# Nanobody designs against a Lactobacillales transcriptional regulator

Target, a transcriptional regulator from Lactobacillales: MRFKILDTTTTNNFNDPDIQNKLKQLWVQNNKILTQLAEKKRVIACVYYNYISNYKGNYSVALCREDDMDFDFDTMQYNWRIYKVDTADPIGVINTWKKVWDDEEHGIIKRIYGFDYEQYNLNGNDVTIHIAIQ

Starting nanobody (both chains numbered sequentially): QVQLVESGGGLVQPGGSLRLSCAASRSDVGFFSMGWYRQAPGKERESVASHLGFFLTFYADSVKGRFTISRDNAKNTVYLQMNSLKPEDTAVYYCTTSLFGALFASWGQGTQVTVSS

This is the structural model for those sequences.
């Protein structure tokens, strides 16, 4: 699967006091195109990339559309550990990331820190988190 | 963080209805995951309903067809319409929000719902 960046920002989960505003603006400023993609039942991805270190460091985050011809990310570059988000959980995305970090801390997965992504599949009405692994 | 204030709880007979409200202090509610959890005495907190971003809505199996989550972006408010209430729905109901990605969740203080004859 191939993803084209619509918009992107750089932040840190623990050390950026503006993280909430940055992520809100990322989604708000692109609401029109995201709505159009959702109406067409196209895949929307939220891609995490340019990791400076591990999940505690700085990274870039991008909203992406699927595009096979014009793309910034190609999922064939890595092997993936796939985590299904519990969509009945109002904080299921956060809880799934906590599971990823816990699995990493316990050595259950070995992350590459190339790029990772959340896939919003509107056809299947599901959300999955894809972690690049060795 | 977003400050969340729940309201609309109370005592209702089985088969009755209630509408819970969750007012957010920030205009960015429309792009959060917004949702409801509940906790009965002596039980673990469980998910009830969520609105993920602006395009996905999910329900726990125990409430499907009876509960409806909705939002009013002009009022920065999310709602839980609860119909055909059962004694098993008795719990403290909590509103939650999250941003997309690996971000914090905010929680309200909760509102009591009691379904009893």
């Amino acid at each position: 699967m191939r993803f084209k960046i619509l918009d992107t920002t750089t932040t840190n989960n623990f050390n950026d006091p503006d993280i909430q505003n940055k992520l809100k603006q990322l989604w708000v400023q692109n609401n029109k195109i995201l709505t159009q993609l959702a109406e067409k039942k196209r895949v929307i991805a939220c891609v995490y990339y340019n990791y400076i270190s591990n999940y505690k460091g700085n990274y870039s985050v991008a909203l992406c559309r699927e595009d096979d011809m014009d793309f910034d990310f190609d999922t064939m570059q890595y092997n993936w550990r796939i985590y299904k988000v519990d969509t009945a959980d109002p904080i299921g995305v956060i809880n799934t990331w906590k599971k990823v970090w816990d699995d990493e801390e316990h050595g259950i997965i070995k992350r590459i820190y190339g790029f990772d992504y959340e896939q919003y599949n509107l056809n299947g009405n599901d959300v999955t988190i894809h972690i690049a692994i060795q | 963080q977003v400050q969340l204030v729940e309201s609309g709880g109370g005592l209702v007979q089985p088969g009755g209805s209630l509408r819970l409200s969750c007012a957010a202090s920030r205009s960015d509610v429309g792009f959060f995951s917004m949702g409801w959890y509940r906790q009965a005495p002596g039980k673990e907190r469980e998910s009830v309903a969520s609105h993920l971003g602006f395009f996905l809505t999910f329900y726990a199996d125990s409430v499907k067809g009876r509960f409806t989550i909705s939002r009013d972006n002009a009022k920065n408010t999310v709602y839980l319409q609860m119909n055909s209430l059962k004694p098993e729905d008795t719990a403290v109901y909590y509103c939650t929000t999250s941003l997309f990605g690996a971000l914090f969740a905010s929680w309200g203080q909760g509102t009591q719902v009691t379904v009893s004859s």

All structures and binding effects described here come from computation rather than experiment.

## The binder faces near target Trp27 and Pro90

Design 1 makes S50A+F100L in the starting binder, whose Ser50 hydrogen-bonds to the backbone of target Thr87 and whose Phe100 rests on target Trp27. Predicted affinity decreases, so the start remains the current lead. Ala50 still touches target Pro90 but cannot form the hydrogen bond, while Leu100 meets Trp27 without an aromatic ring. Either loss could matter.

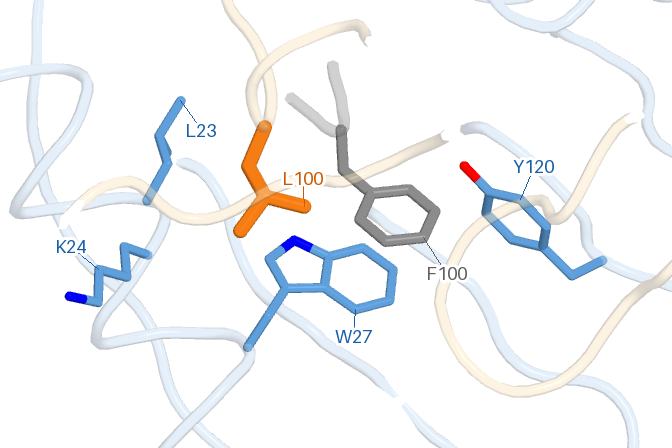
F100L near target Leu23, Lys24 and Trp27, with the old side chain gray, the new one orange and target residues blue. The close-ups each come from a single predicted structure, whose polar contacts are dashed; some don't hold up in repeat predictions, and the text doesn't count them.

Design 2 tries G35F+L56V. Binder Gly35 grazes target Pro90, and Leu56 lies against target Tyr120 and Leu122. Predicted affinity decreases sharply, and no reliable complex emerges. A ring may not fit where glycine sat, though the shorter valine could also contribute.

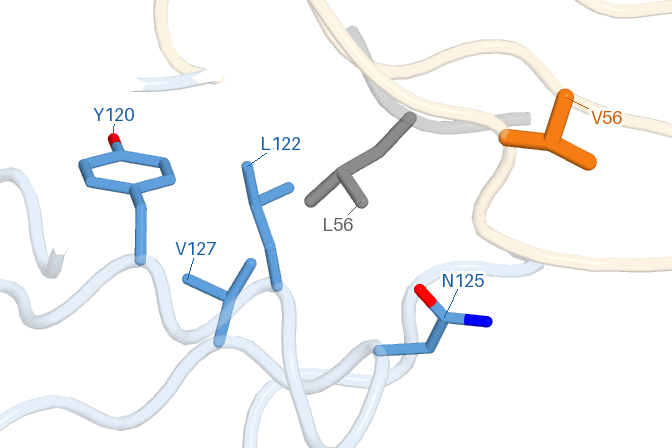
L56V beside target Tyr120, Leu122, Asn125 and Val127.

In design 3, F100Y+A102N alters the ring on target Trp27 and a CDR3 alanine with no consistent contact. Predicted affinity increases, making this the current lead. Tyr100 reaches target Leu23 and Lys24 as well as Trp27, whereas Asn102 only brushes target Ile94. The broader aromatic contact is a plausible cause, but neither swap is tested alone.

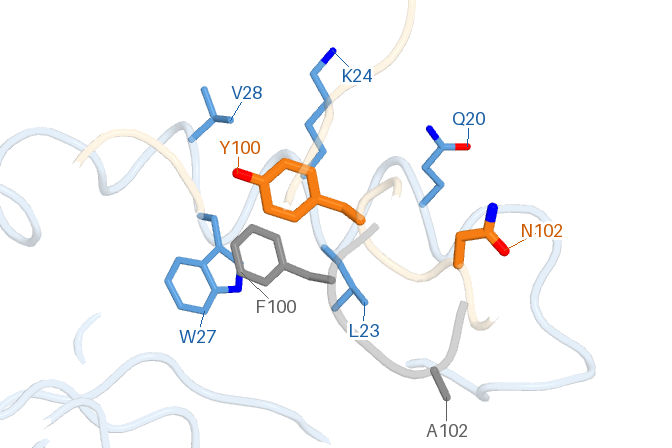
F100Y+A102N near target Gln20, Leu23, Lys24 and Trp27, with the old binder laid onto the new pose.

Design 4, F32V+L99N, replaces binder Phe32, which sits on target Trp27, and Leu99, which sits on target Gln20. The result is a large decrease in predicted affinity. Both new residues keep those partners, although binder Tyr100 loses target Lys24. The smaller valine and polar asparagine probably bury less nonpolar surface.

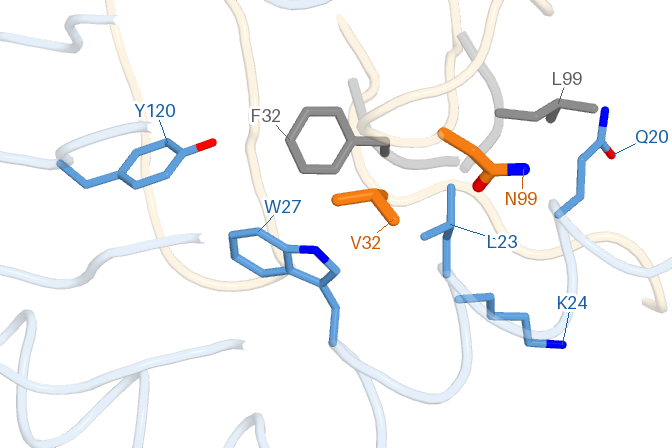
F32V+L99N with target Gln20, Lys24 and Trp27.

Design 5 pairs G35S+Y100T, changing the glycine beside target Pro90 and the tyrosine spanning target Leu23, Lys24 and Trp27. Predicted affinity decreases steeply, and the binder's placement becomes uncertain. Threonine likely cannot cover the same surface, and position 35 may lack room even for serine.

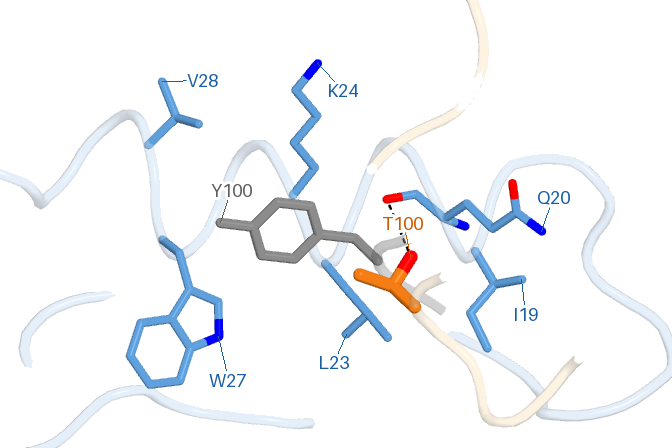
Y100T beside target Leu23, Lys24 and Trp27.

## CDR2 and the target's Thr87–Pro90 loop

Design 6 introduces S50E+G101A. Binder Ser50 bonds to target Thr87 and nestles against Ala88 and Pro90, while Gly101 skims target Ile19 and Leu23. Predicted affinity decreases greatly, with no dependable binding mode. Glutamate may crowd the loop and bring negative charge near target Asp89; the alanine's share is unknown.

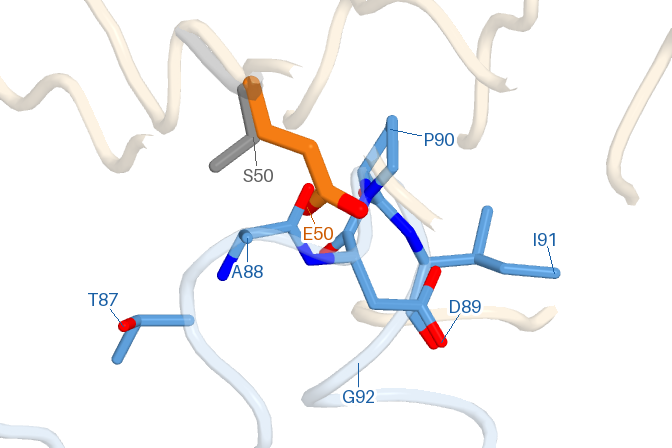
S50E near target Thr87 through Gly92, with the variant laid onto the earlier design's pose.

Design 7, G30E+S50L, changes that same serine and a CDR1 glycine lightly touching target Lys24. A large decrease in predicted affinity follows, and the model settles on no clear complex. Leucine is uncharged, so if position 50 is responsible, bulk alone may be enough to disturb it.

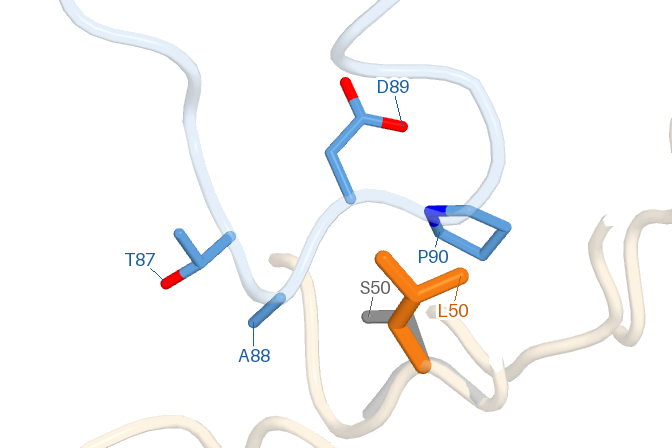
S50L beside target Thr87, Ala88, Asp89 and Pro90.

In design 8, S50P+T96K replaces two binder residues that both lean on target Pro90. Predicted affinity decreases markedly, and the docking is unreliable. Proline could distort the binder's strand, while lysine would put a long, charged chain against a nonpolar ring.

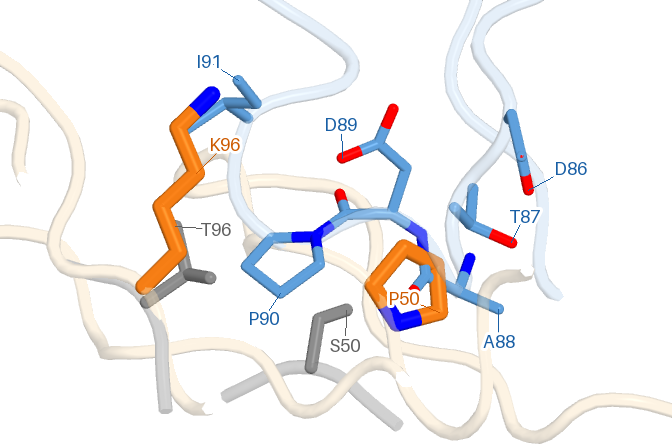
S50P+T96K near target Asp86 through Ile91, with the variant laid onto the earlier design's pose.

## The target helix from Ile19 to Trp27

Design 9 makes G53L+G101S. Binder Gly53 has no stable partner, and Gly101 makes only glancing contact with target Ile19 and Leu23. Predicted affinity increases, and this becomes the current lead. Leu53 now covers target Trp27, Ser101 rests on Ile19, and the backbones of binder residues 30, 100 and 101 hydrogen-bond to target Gln20. Both added packing and polar anchoring may help.

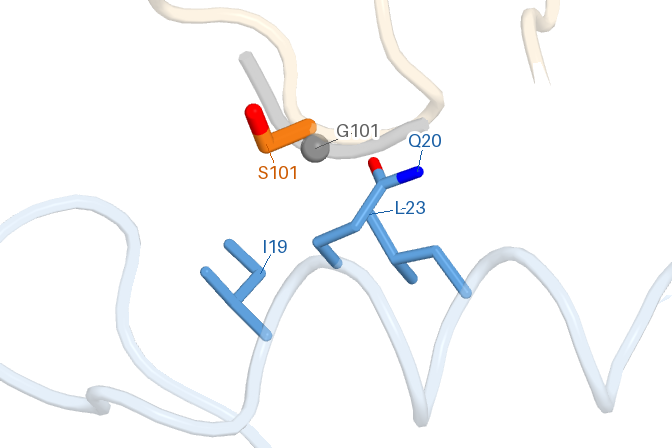
G101S with target Ile19, Gln20 and Leu23.

Design 10 combines L99V+N102L, at the leucine on target Gln20 and the asparagine at the edge of target Tyr48 and Ile94. Predicted affinity is essentially unchanged, so the swaps are not kept. Val99 retains Gln20, and Leu102 settles among target Asn13, Tyr48, Trp97 and Trp101. That gain may be offset by the loss of two backbone hydrogen bonds to Gln20 and of binder Ser101's contact with Ile19.

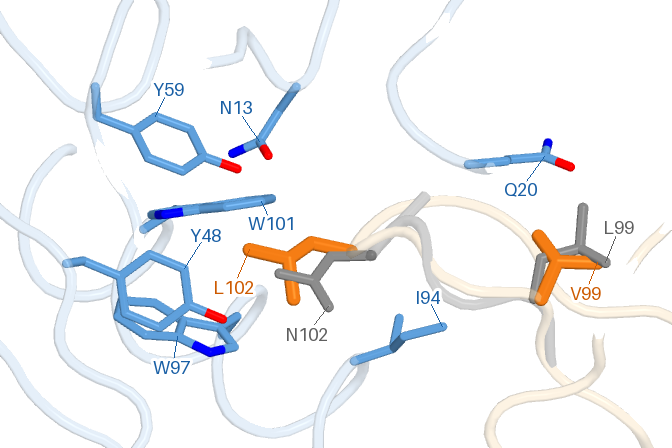
L99V+N102L among target Asn13, Gln20, Tyr48, Trp97 and Trp101.

Design 11, S50W+Y100E, changes the serine against the target's Thr87–Pro90 loop and the tyrosine lying along target Gln20, Leu23, Lys24 and Trp27. Predicted affinity decreases sharply, leaving no trustworthy pose. Tryptophan is probably too large for position 50, and glutamate is a poor substitute for a ring on a partly nonpolar surface.

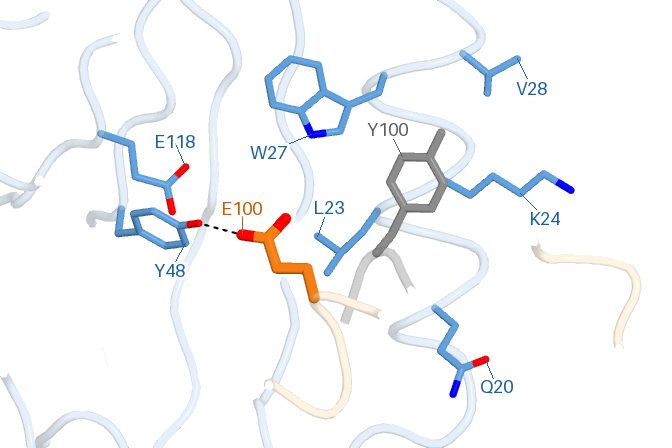
Y100E near target Gln20, Leu23, Lys24 and Trp27.

Design 12 tries F32I+M34I in CDR1, where Phe32 contacts target Trp27 and Met34 just reaches target Pro90. The decrease in predicted affinity is large. Ile34 remains marginal, but Ile32 has no steady contact. Binder Asp28 gains a salt bridge to target Lys24, yet binder Arg26 also brings a like charge close to it. Together with design 4, this suggests that a branched aliphatic side chain cannot replace the ring at 32.

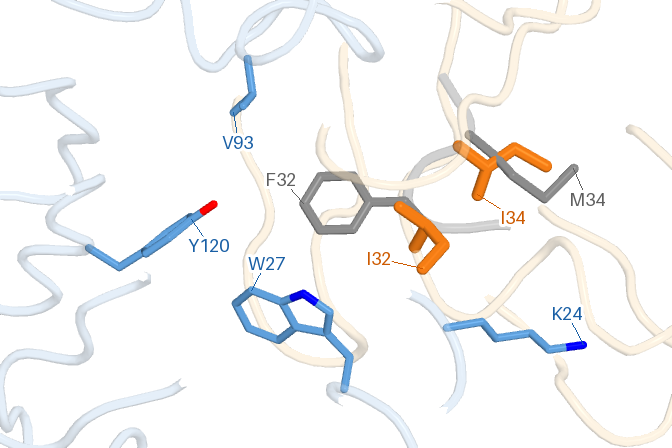
F32I+M34I with target Lys24, Trp27, Val93 and Tyr120.

## The rim near target Asn125 and Lys24

Design 13 makes F58G+F104E. Binder Phe58 lies on target Thr87 and Asn125, and Phe104 scarcely meets target Ile94. Predicted affinity increases, giving a new current lead. Gly58 and Glu104 themselves barely reach the target. Elsewhere, binder Phe54 gains target Thr35, Phe55 trades target Leu34 for Leu122, and Asp28 forms a backbone hydrogen bond to target Lys24, while Ser50 loses its bond to Thr87. Removing a ring may let the binder reseat, but the contacts do not clearly explain the gain.

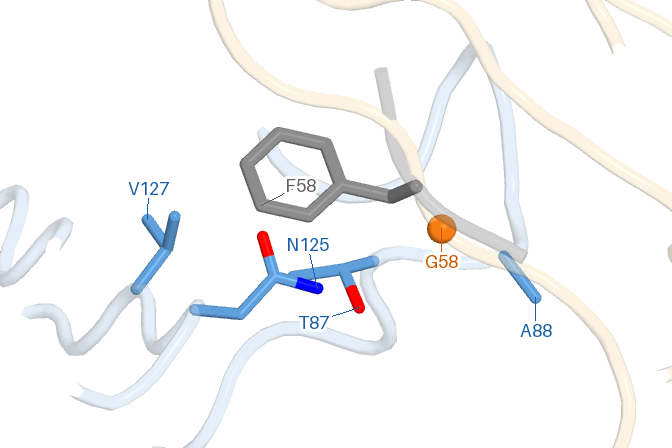
F58G beside target Thr87, Ala88, Asn125 and Val127.

In design 14, G30D+L52I replaces a glycine whose backbone bonds to target Gln20 and a leucine that by now has no lasting contact. Predicted affinity holds about level, and the current lead stays. Asp30 forms a salt bridge with target Lys24 in place of the Gln20 bond, and Ile52 brushes target Thr87. Binder Ser50 regains its Thr87 bond, while Ser98 loses target Ile94. These exchanges appear to cancel.

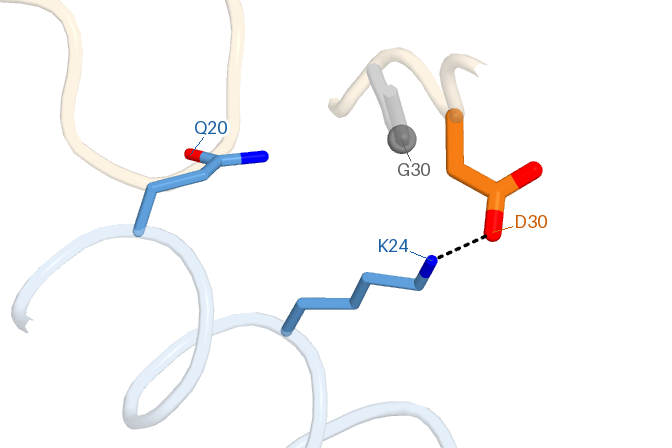
G30D with target Gln20 and Lys24.

Design 15, L56V+Y100A, trims the leucine on target Thr87, Leu122 and Asn125 and the tyrosine stretching from target Gln20 to Trp27. Predicted affinity decreases. Val56 exchanges Leu122 for target Val127, and Ala100 keeps only Leu23 and Trp27. Hydrogen bonds from binder Asp28, Ser47 and Ala49 also disappear, suggesting that the smaller side chains loosen the wider interface.

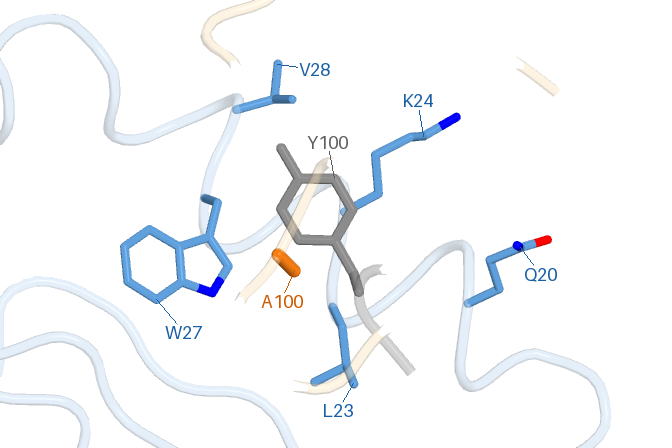
Y100A near target Gln20, Leu23, Lys24 and Trp27.

## The whole interface

Design 13 is the best overall, carrying G53L+F58G+F100Y+G101S+A102N+F104E. Its modelled interface is confident, and its predicted affinity is far higher than that of the start.

Final sequence: QVQLVESGGGLVQPGGSLRLSCAASRSDVGFFSMGWYRQAPGKERESVASHLLFFLTGYADSVKGRFTISRDNAKNTVYLQMNSLKPEDTAVYYCTTSLYSNLEASWGQGTQVTVSS

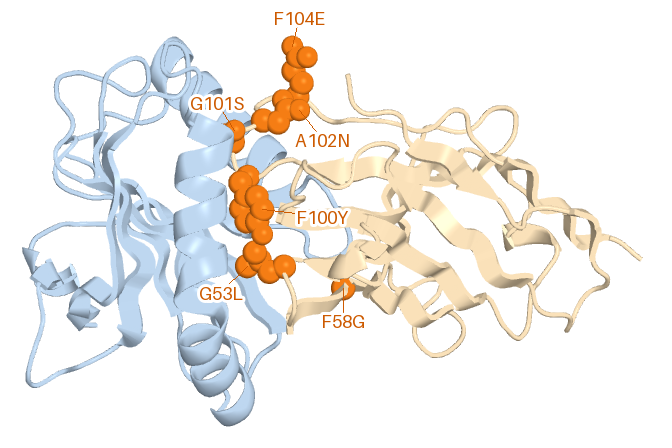
The final complex, with the target pale blue, the binder pale orange and side chains that differ from the start as orange spheres.

Because swaps come in pairs, preferences at single positions are inferences. The predictions favor surrounding target Trp27 with aromatic rings at binder positions 32 and 100, preferably tyrosine at 100, and a leucine at 53. A small Ser101 suits target Ile19, and nearby binder backbone groups hydrogen-bond to target Gln20 and Lys24.

Along the target's Asp86–Pro90 loop, the models favor small residues: serine at binder 50, apparently for its size more than its hydrogen bond, and glycine at 35 and 58. Binder Ser33, Tyr37, Ser47 and Ala49 supply hydrogen bonds there. Nonpolar side chains complete the interface, with binder Phe54 on target Leu34, Phe55 on Ile44 and Leu122, Leu56 on Leu122, Leu103 on Phe14 and Trp101, and Trp107 on Ile91. Of these, only Leu56 is varied.

The predictions argue against bulk or proline at binder 50, any tested side chain at 35, shortening Leu56, and removing the rings at 32 or 100. Extra packing at 102 or a salt bridge from 30 brings no predicted benefit when it comes with lost hydrogen bonds to target Gln20.